Designing a nanobody against a helical site on transposase TnpC

A helix offers a binder no deep pocket. Its backbone is largely occupied with its own hydrogen bonds, so recognition falls to the side chains, and at this site leucines and other nonpolar residues lie among charged ones that are costly to take out of water. How can a binder cover the first kind while satisfying the second?

The target is a bacterial transposase TnpC homeodomain domain-containing protein, possibly just one domain of it: MDEVQKLQAEVIRLKARVLDAQDEQRGLSEVLGAIAKRVGFKGQSLAELVEAVPVVEQTSEVESA

The binder starts as this nanobody: QVQLQESGGGLVQPGGSLRLSCAASGRTSGLSSASWFRQAPGKEREFVAVAYRYTGSTFYADSVQGRFTVSRDDAKNTVYLQMNSLKPEDTAVYYCAIRLLSIGGDGPEYWGQGTQVTVSS

Computed backbone of the complex, before any changes:
């Protein structure tokens, strides 16, 4: 394979990597939006979204309410 | 676990068309990318086409651009490869592969068993 063909193949591989990352990023953003909707979150900050999600009760030696 | 089953392969003359299907079953929540690869005897497996769920983009290897079309039906968890203007060099076993979306970006990847496509006069 000559150098031009090698570089052309590399460009195609890198384009595929960018497209993969873009699709994953959009998919994760959609999941976060669905989570926000389920918990009634109206803000813009992901850190605030984390605070809006109910905490799962942990097993403990004390009675929980 | 996800199972993939390819179908639609066969023998066709040069210039002909085939449509491959890849049906996904099992725990298919979060399908993101769906791809086709092919492997001819004595050669390394090569990328053919990919369809992305969330962006809606498609991407093709140069050797098939303009002749092959990848599409997907997410309601049926099925991906398709329409192959037109087939040439003898398209002869290969065609594999589908899917990736699931996961936290951290390393979603599991699943492969089908392959379907033979033979283009011969």
């Amino acid at each position: 394979m000559d150098e031009v063909q090698k570089l052309q193949a590399e460009v195609i591989r890198l384009k595929a990597r960018v497209l993969d990352a873009q699709d994953e990023q959009r998919g994760l953003s959609e999941v976060l939006g669905a989570i926000a909707k389920r918990v009634g979150f109206k803000g813009q900050s992901l850190a605030e979204l984390v605070e809006a999600v109910p905490v799962v009760e942990q097993t403990s030696e004390v009675e929980s309410a | 676990q996800v199972q993939l089953q390819e179908s639609g392969g066969g023998l066709v003359q040069p210039g002909g068309s085939l449509r491959l299907s890849c049906a996904a079953s099992g725990r298919t929540s979060g399908l993101s990318s769906a791809s086709w690869f092919r492997q001819a005897p004595g050669k390394e497996r090569e990328f053919v086409a990919v369809a992305y769920r969330y962006t809606g983009s498609t991407f093709y290897a140069d050797s098939v651009q303009g002749r092959f079309t990848v599409s997907r039906d997410d309601a049926k968890n099925t991906v398709y490869l329409q192959m037109n203007s087939l040439k003898p060099e398209d002869t290969a076993v065609y594999y589908c592969a899917i990736r699931l979306l996961s936290i951290g970006g390393d979603g599991p990847e699943y492969w089908g068993q392959g379907t033979q496509v033979t283009v011969s006069s």

Numbering runs sequentially along each chain and follows no antibody scheme. All structures and outcomes here are computed rather than measured, so each statement about binding is a prediction drawn from a modeled interface. Each step makes one substitution in the working design, the best binder so far, and a substitution is carried forward only if predicted affinity increases.

What does S102L, in the binder's CDR3 loop, do?

Prediction: Predicted affinity stays about the same. The serine only grazes target L28, and the leucine finds no lasting contact, so its extra nonpolar surface apparently goes unused. A salt bridge appears between binder R99 and target D20 without evident benefit.

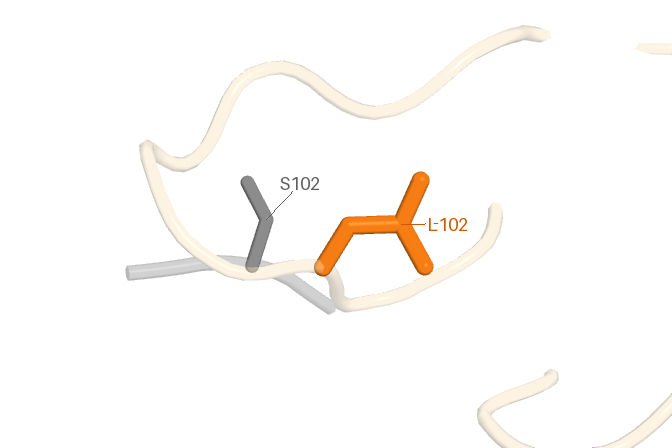
S102L, with no target residue near enough to draw; close-ups show the old side chain in gray, the new one in orange and target residues in blue. Dashes in these pictures mark polar contacts in a single prediction; only those that persist from model to model count as bonds in the text.

How does the design respond to T55Q in CDR2?

Prediction: Predicted affinity decreases. Glutamine keeps the packing against target Q22 and D23 and the backbone hydrogen bond to D23, but loses threonine's side-chain bond to that aspartate. Binder Y52 also loses its bond to target D20, and new polar contacts from binder S33, R53 and R99 seem not to compensate.

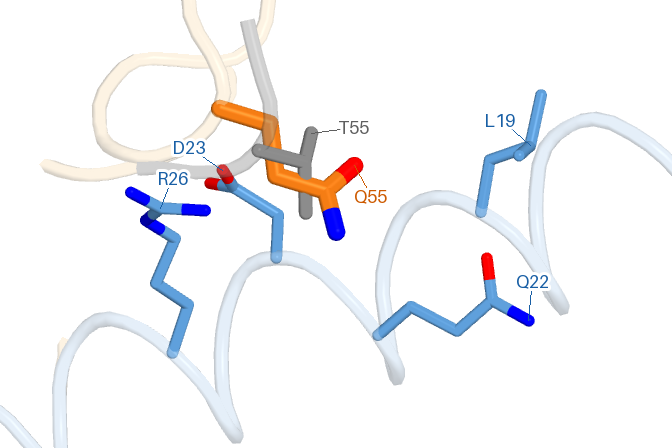
T55Q with target L19, Q22, D23 and R26.

What follows when R53L replaces a charged CDR2 side chain with a nonpolar one?

Prediction: The substitution decreases predicted affinity. Both residues merely brush target D23, so the contacts do not explain the loss.

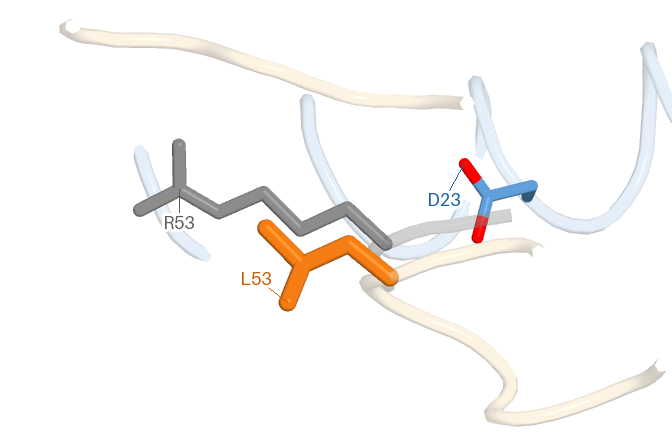
R53L beside target D23.

And what of R53N, which puts a neutral, polar residue there?

Prediction: Predicted affinity is essentially unchanged. Asparagine also lies at the fringe of target D23, while binder S32 gains a hydrogen bond to that residue. Since asparagine lacks the positive charge too, charge alone is unlikely to account for the leucine result.

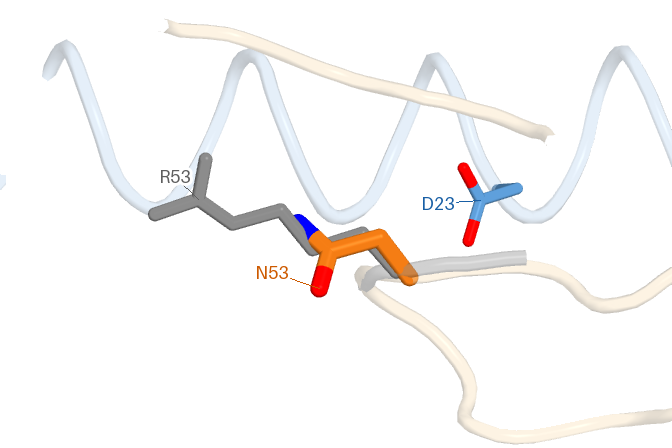
R53N beside target D23.

What happens when Y54N exchanges a CDR2 ring for a small amide?

Prediction: There is a decrease in predicted affinity. Tyrosine lies across target D23, R26, G27 and E30. Asparagine adds a side-chain hydrogen bond to D23, but no longer reaches E30 and loses the backbone bond to R26. A glycine leaves an open patch on a helix, and a broad ring probably covers the area around target G27 better.

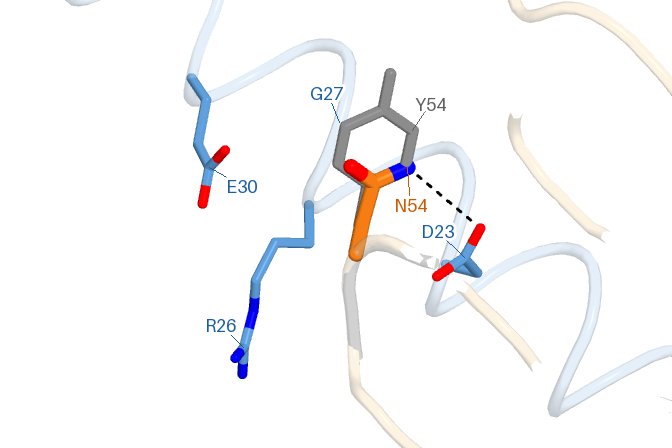
Y54N with target D23, R26, G27 and E30.

Does adding a methyl group to CDR3 through G105A matter?

Prediction: Predicted affinity holds roughly steady. Glycine has only a glancing contact with target E24 and alanine has no consistent partner, so little changes at the interface.

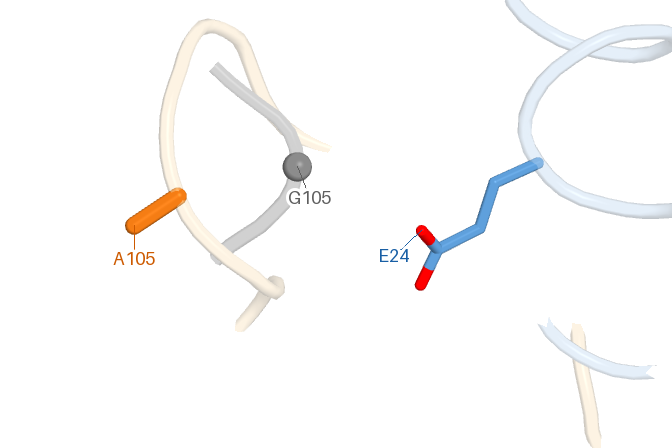
G105A near target E24.

What about removing a methyl group from CDR2 through T55S?

Prediction: Predicted affinity decreases sharply. Threonine rests against target Q22 and D23 and hydrogen-bonds to D23, whereas the serine variant cannot be placed reliably on the target, leaving no new contacts to compare. Serine retains a hydroxyl, so threonine's branched shape may be what matters, perhaps by steadying the loop.

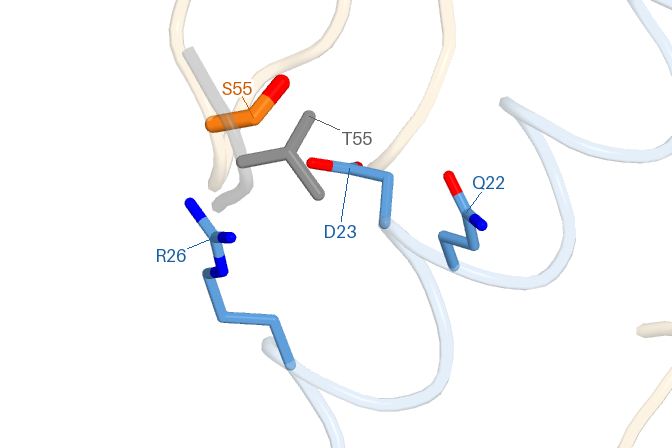
T55S with target Q22, D23 and R26.

How does a larger aromatic ring fare in CDR2, with F59W?

Prediction: It leaves predicted affinity about where it was. Tryptophan covers the same target residues as phenylalanine: I12, K15, A16 and L19. This largely nonpolar patch appears to accept the added bulk without rewarding it.

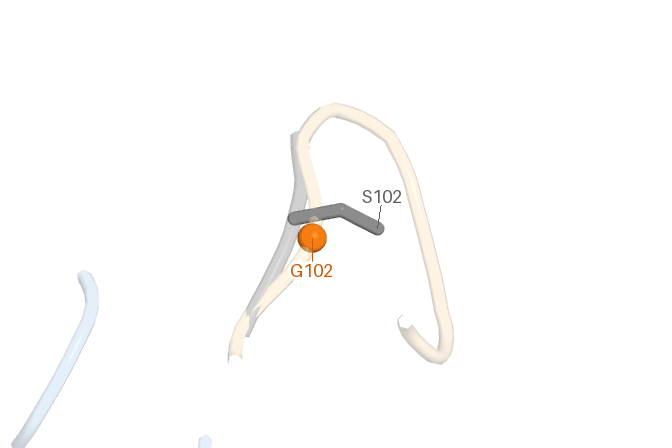
F59W with target I12, K15, A16 and L19.

What is the effect of Y52A, which shortens a CDR2 tyrosine to a methyl group?

Prediction: Predicted affinity increases, and Y52A enters the working design. Tyrosine lies against target L19, D20 and D23 and hydrogen-bonds to D20, while alanine touches only L19 and D23. Binder S33, in CDR1, now packs against D20, hydrogen-bonds to it and makes a backbone bond to D23.

There are losses too: binder T55 gives up its contact with target Q22 and its side-chain bond to D23, and binder F59 leaves target L19. A plausible reading is that removing the ring lets S33 settle against the two aspartates, which outweighs those costs. A residue with many contacts can still obstruct a better arrangement.

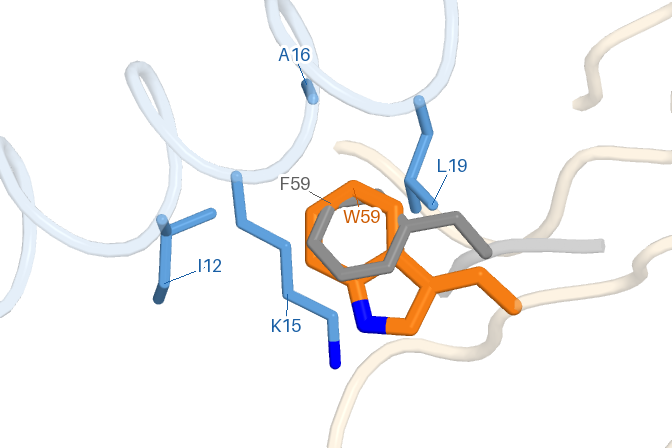
Y52A with target A16, L19, D20 and D23.

With A52 in place, what does the branched aliphatic side chain of F59I do?

Prediction: It increases predicted affinity, so the working design now carries Y52A and F59I. Phenylalanine contacts target I12, K15 and A16, whereas isoleucine sits against K15 and L19. Binder F47 gains packing with target R13, and binder V50 with target A16, although a salt bridge from binder R99 to target D20 is lost. The smaller side chain may let its neighbors lie closer to the helix.

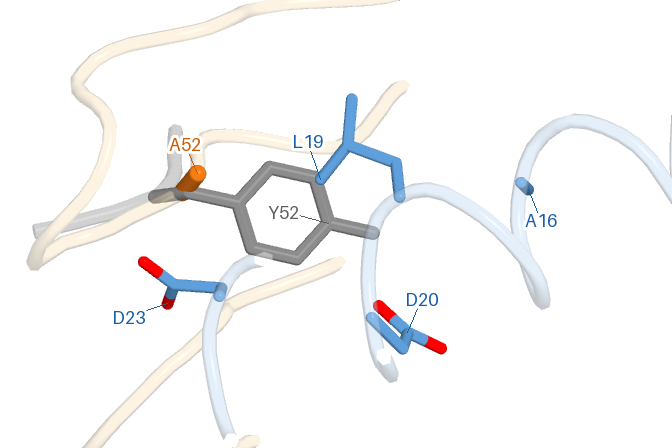
F59I with target I12, K15, A16 and L19.

Where does D106P, in CDR3, take the design?

Prediction: Predicted affinity hardly moves. The aspartate makes a backbone hydrogen bond to target E24, while proline, which has no backbone NH, only skims that residue. Either the bond contributes little, or removing a negative charge near the glutamate offsets its loss.

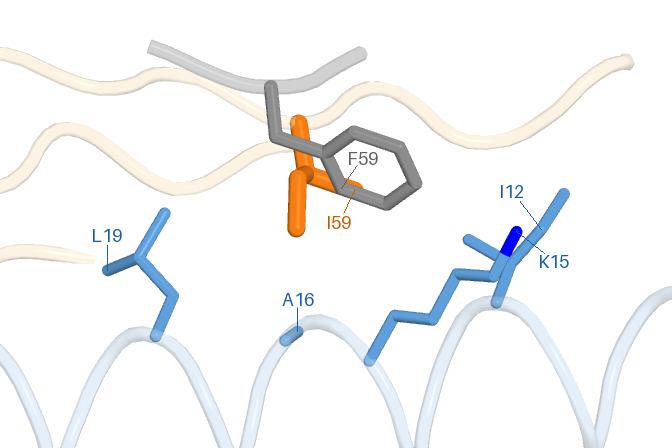
D106P near target E24.

What happens if A52Y returns the tyrosine, now alongside I59?

Prediction: A large decrease in predicted affinity follows. Tyrosine hydrogen-bonds to target D20 and the backbone of target A16, and binder T55 regains its side-chain bond to target D23. Binder S33, however, loses its packing and hydrogen bond with D20 and its backbone bond to D23. These are the contacts that arrive with alanine, which supports the idea that a small residue here makes room for S33.

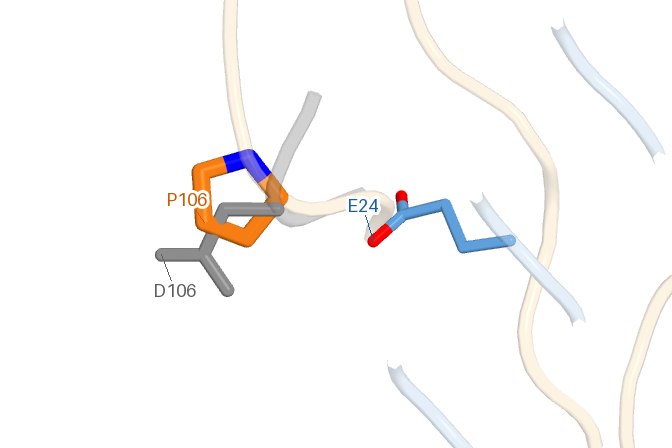
A52Y with target A16, L19, D20 and D23.

Does lengthening a nonpolar CDR2 side chain with V50L make a difference?

Prediction: Predicted affinity remains much the same. Valine touches target A16 and L19, and leucine touches A16 and D20. Binder I59 picks up target I12 and A16, and binder R99 pairs with target D20, but binder A52 loses target L19. Contacts seem to be redistributed with no net gain.

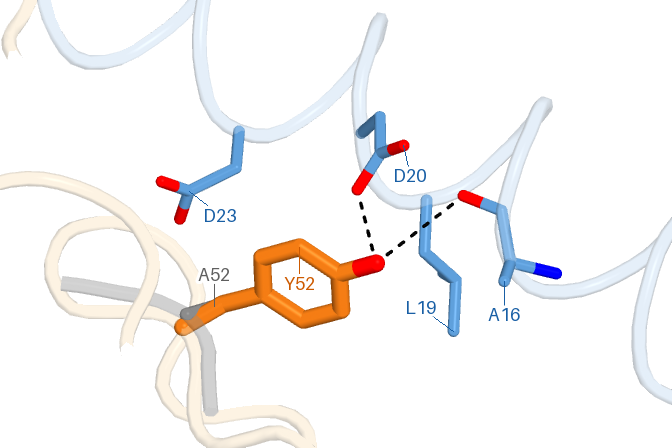
V50L with target A16, L19 and D20.

How does the interface take L101F, an aromatic substitution in CDR3?

Prediction: Predicted affinity decreases steeply. Leucine nestles against target E24, G27 and L28, but phenylalanine misses G27. Binder S33 also loses its packing against target D20 and D23 and its backbone bond to D23. The rigid ring may fit this spot poorly and shift the helix away from CDR1.

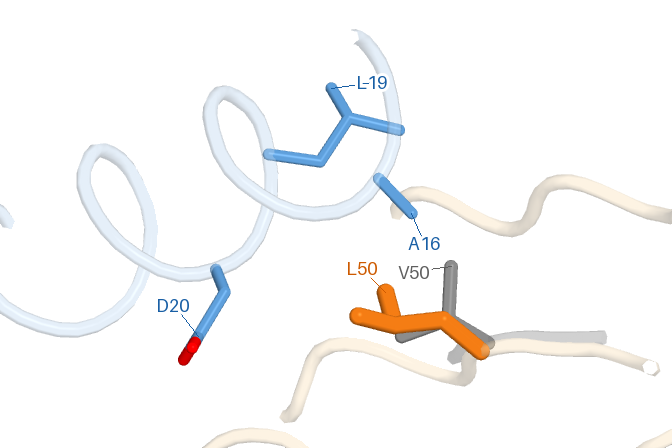
L101F with target E24, G27, L28 and V31.

What comes of G107P, which swaps a flexible CDR3 residue for a constrained one?

Prediction: No clear change in predicted affinity results. Glycine's backbone hydrogen bond to target E24 gives way to proline packing against it. Binder D106 loses its own backbone bond to E24, and binder S33 its packing with target D23. As with D106P, the backbone bonds to this glutamate look replaceable.

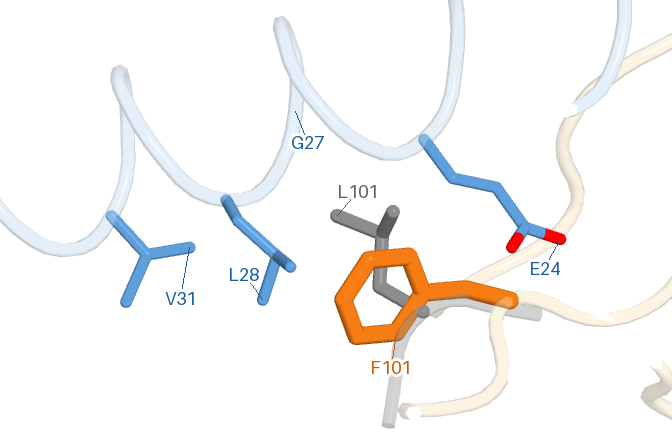
G107P near target E24.

What does T55N, a short amide in CDR2, do to the working design?

Prediction: It greatly decreases predicted affinity. Threonine packs against target D23 and makes a backbone hydrogen bond to it, whereas asparagine does neither and touches target R26. Binder framework residues F37 and F47 both lose target R13, suggesting a disturbance that travels along the interface. Glutamine, serine and asparagine all lack threonine's branch next to the backbone, which may be their shared shortcoming.

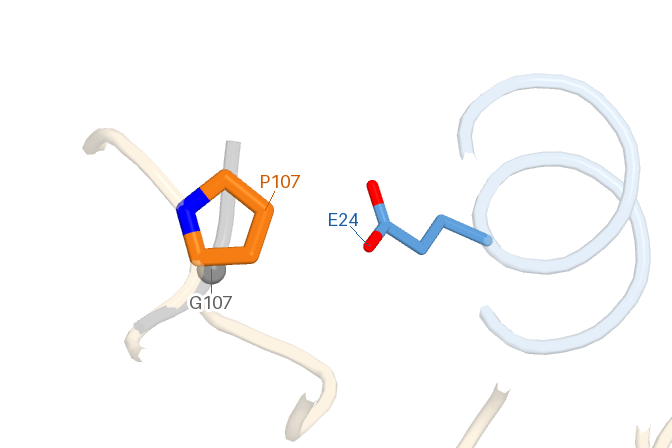
T55N with target L19, Q22, D23 and R26.

How does L101R fare, placing a positive charge near target E24?

Prediction: Predicted affinity decreases by a wide margin. Arginine contacts target E24, G27 and L28, as leucine does, but forms no salt bridge with E24. Binder R99 gains one with target D20, yet binder D106 comes close to the like-charged E24, binder S33 loses its contacts with target D23, and binder F37 loses target R13. Together with L101F, this suggests that the position needs leucine's compact nonpolar shape.

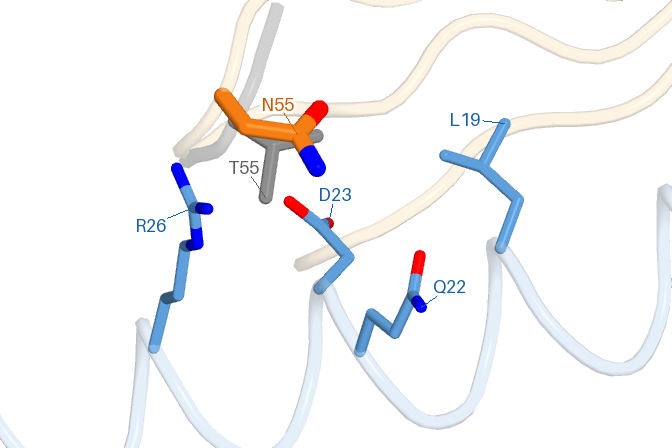
L101R with target E24, G27, L28 and V31.

What happens when S32Q gives CDR1 a longer polar side chain?

Prediction: The outcome is a decrease in predicted affinity. Serine scarcely meets target D23, while glutamine hydrogen-bonds to both the side chain and backbone of target D20 and rests against E24. Binder R99 also gains a salt bridge with D20. However, binder S33 loses its packing against target D20 and D23, and binder F37 loses target R13, so the new bonds probably come at the expense of close fit.

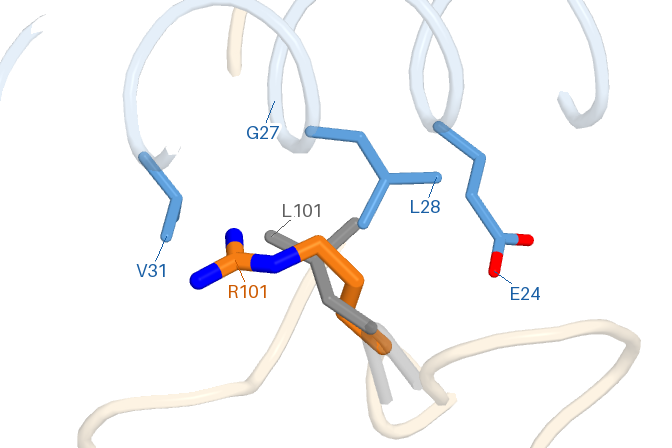
S32Q with target D20, D23 and E24.



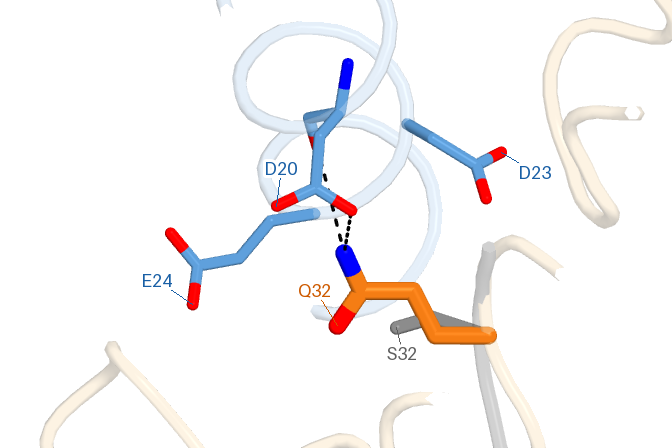
Close-up of S32Q, with target D20, D23 and E24 drawn.

The best design overall carries Y52A and F59I. Its predicted affinity is far higher than that of the starting nanobody, though confidence in its modeled interface is only moderate.

Its sequence is: QVQLQESGGGLVQPGGSLRLSCAASGRTSGLSSASWFRQAPGKEREFVAVAARYTGSTIYADSVQGRFTVSRDDAKNTVYLQMNSLKPEDTAVYYCAIRLLSIGGDGPEYWGQGTQVTVSS

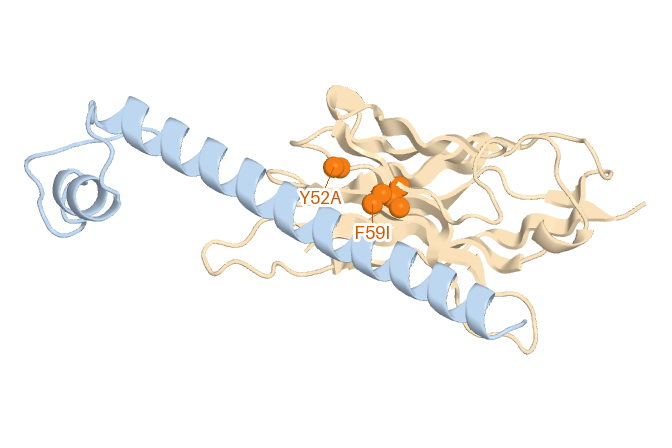
The whole final complex, with the target in pale blue, the binder in pale orange and the side chains changed by Y52A and F59I as orange spheres.

What, then, does this target want from a binder? At the center of the site, around target L19, D20 and D23, the predictions favor small side chains. Alanine at binder position 52 appears to leave S33 room to engage both aspartates, while binder residues 53 to 55 make backbone hydrogen bonds to D23. Position 55 favors threonine over every alternative tried.

On either side, the predictions favor well-fitted packing. Isoleucine at binder position 59 meets target K15 and L19, with binder F37, F47 and V50 covering the stretch from target I12 to L19. Toward the other end, tyrosine at binder position 54 and leucine at 101 cover the surface around target G27. Binder positions 102 and 105 to 107 tolerate the substitutions tried but gain nothing from them.

The predictions argue against tyrosine at binder position 52, leucine at 53, asparagine at 54, glutamine at 32, and phenylalanine or arginine at 101. They also caution against counting an added hydrogen bond or salt bridge as progress, especially when it loosens the fit of binder S33 against the helix.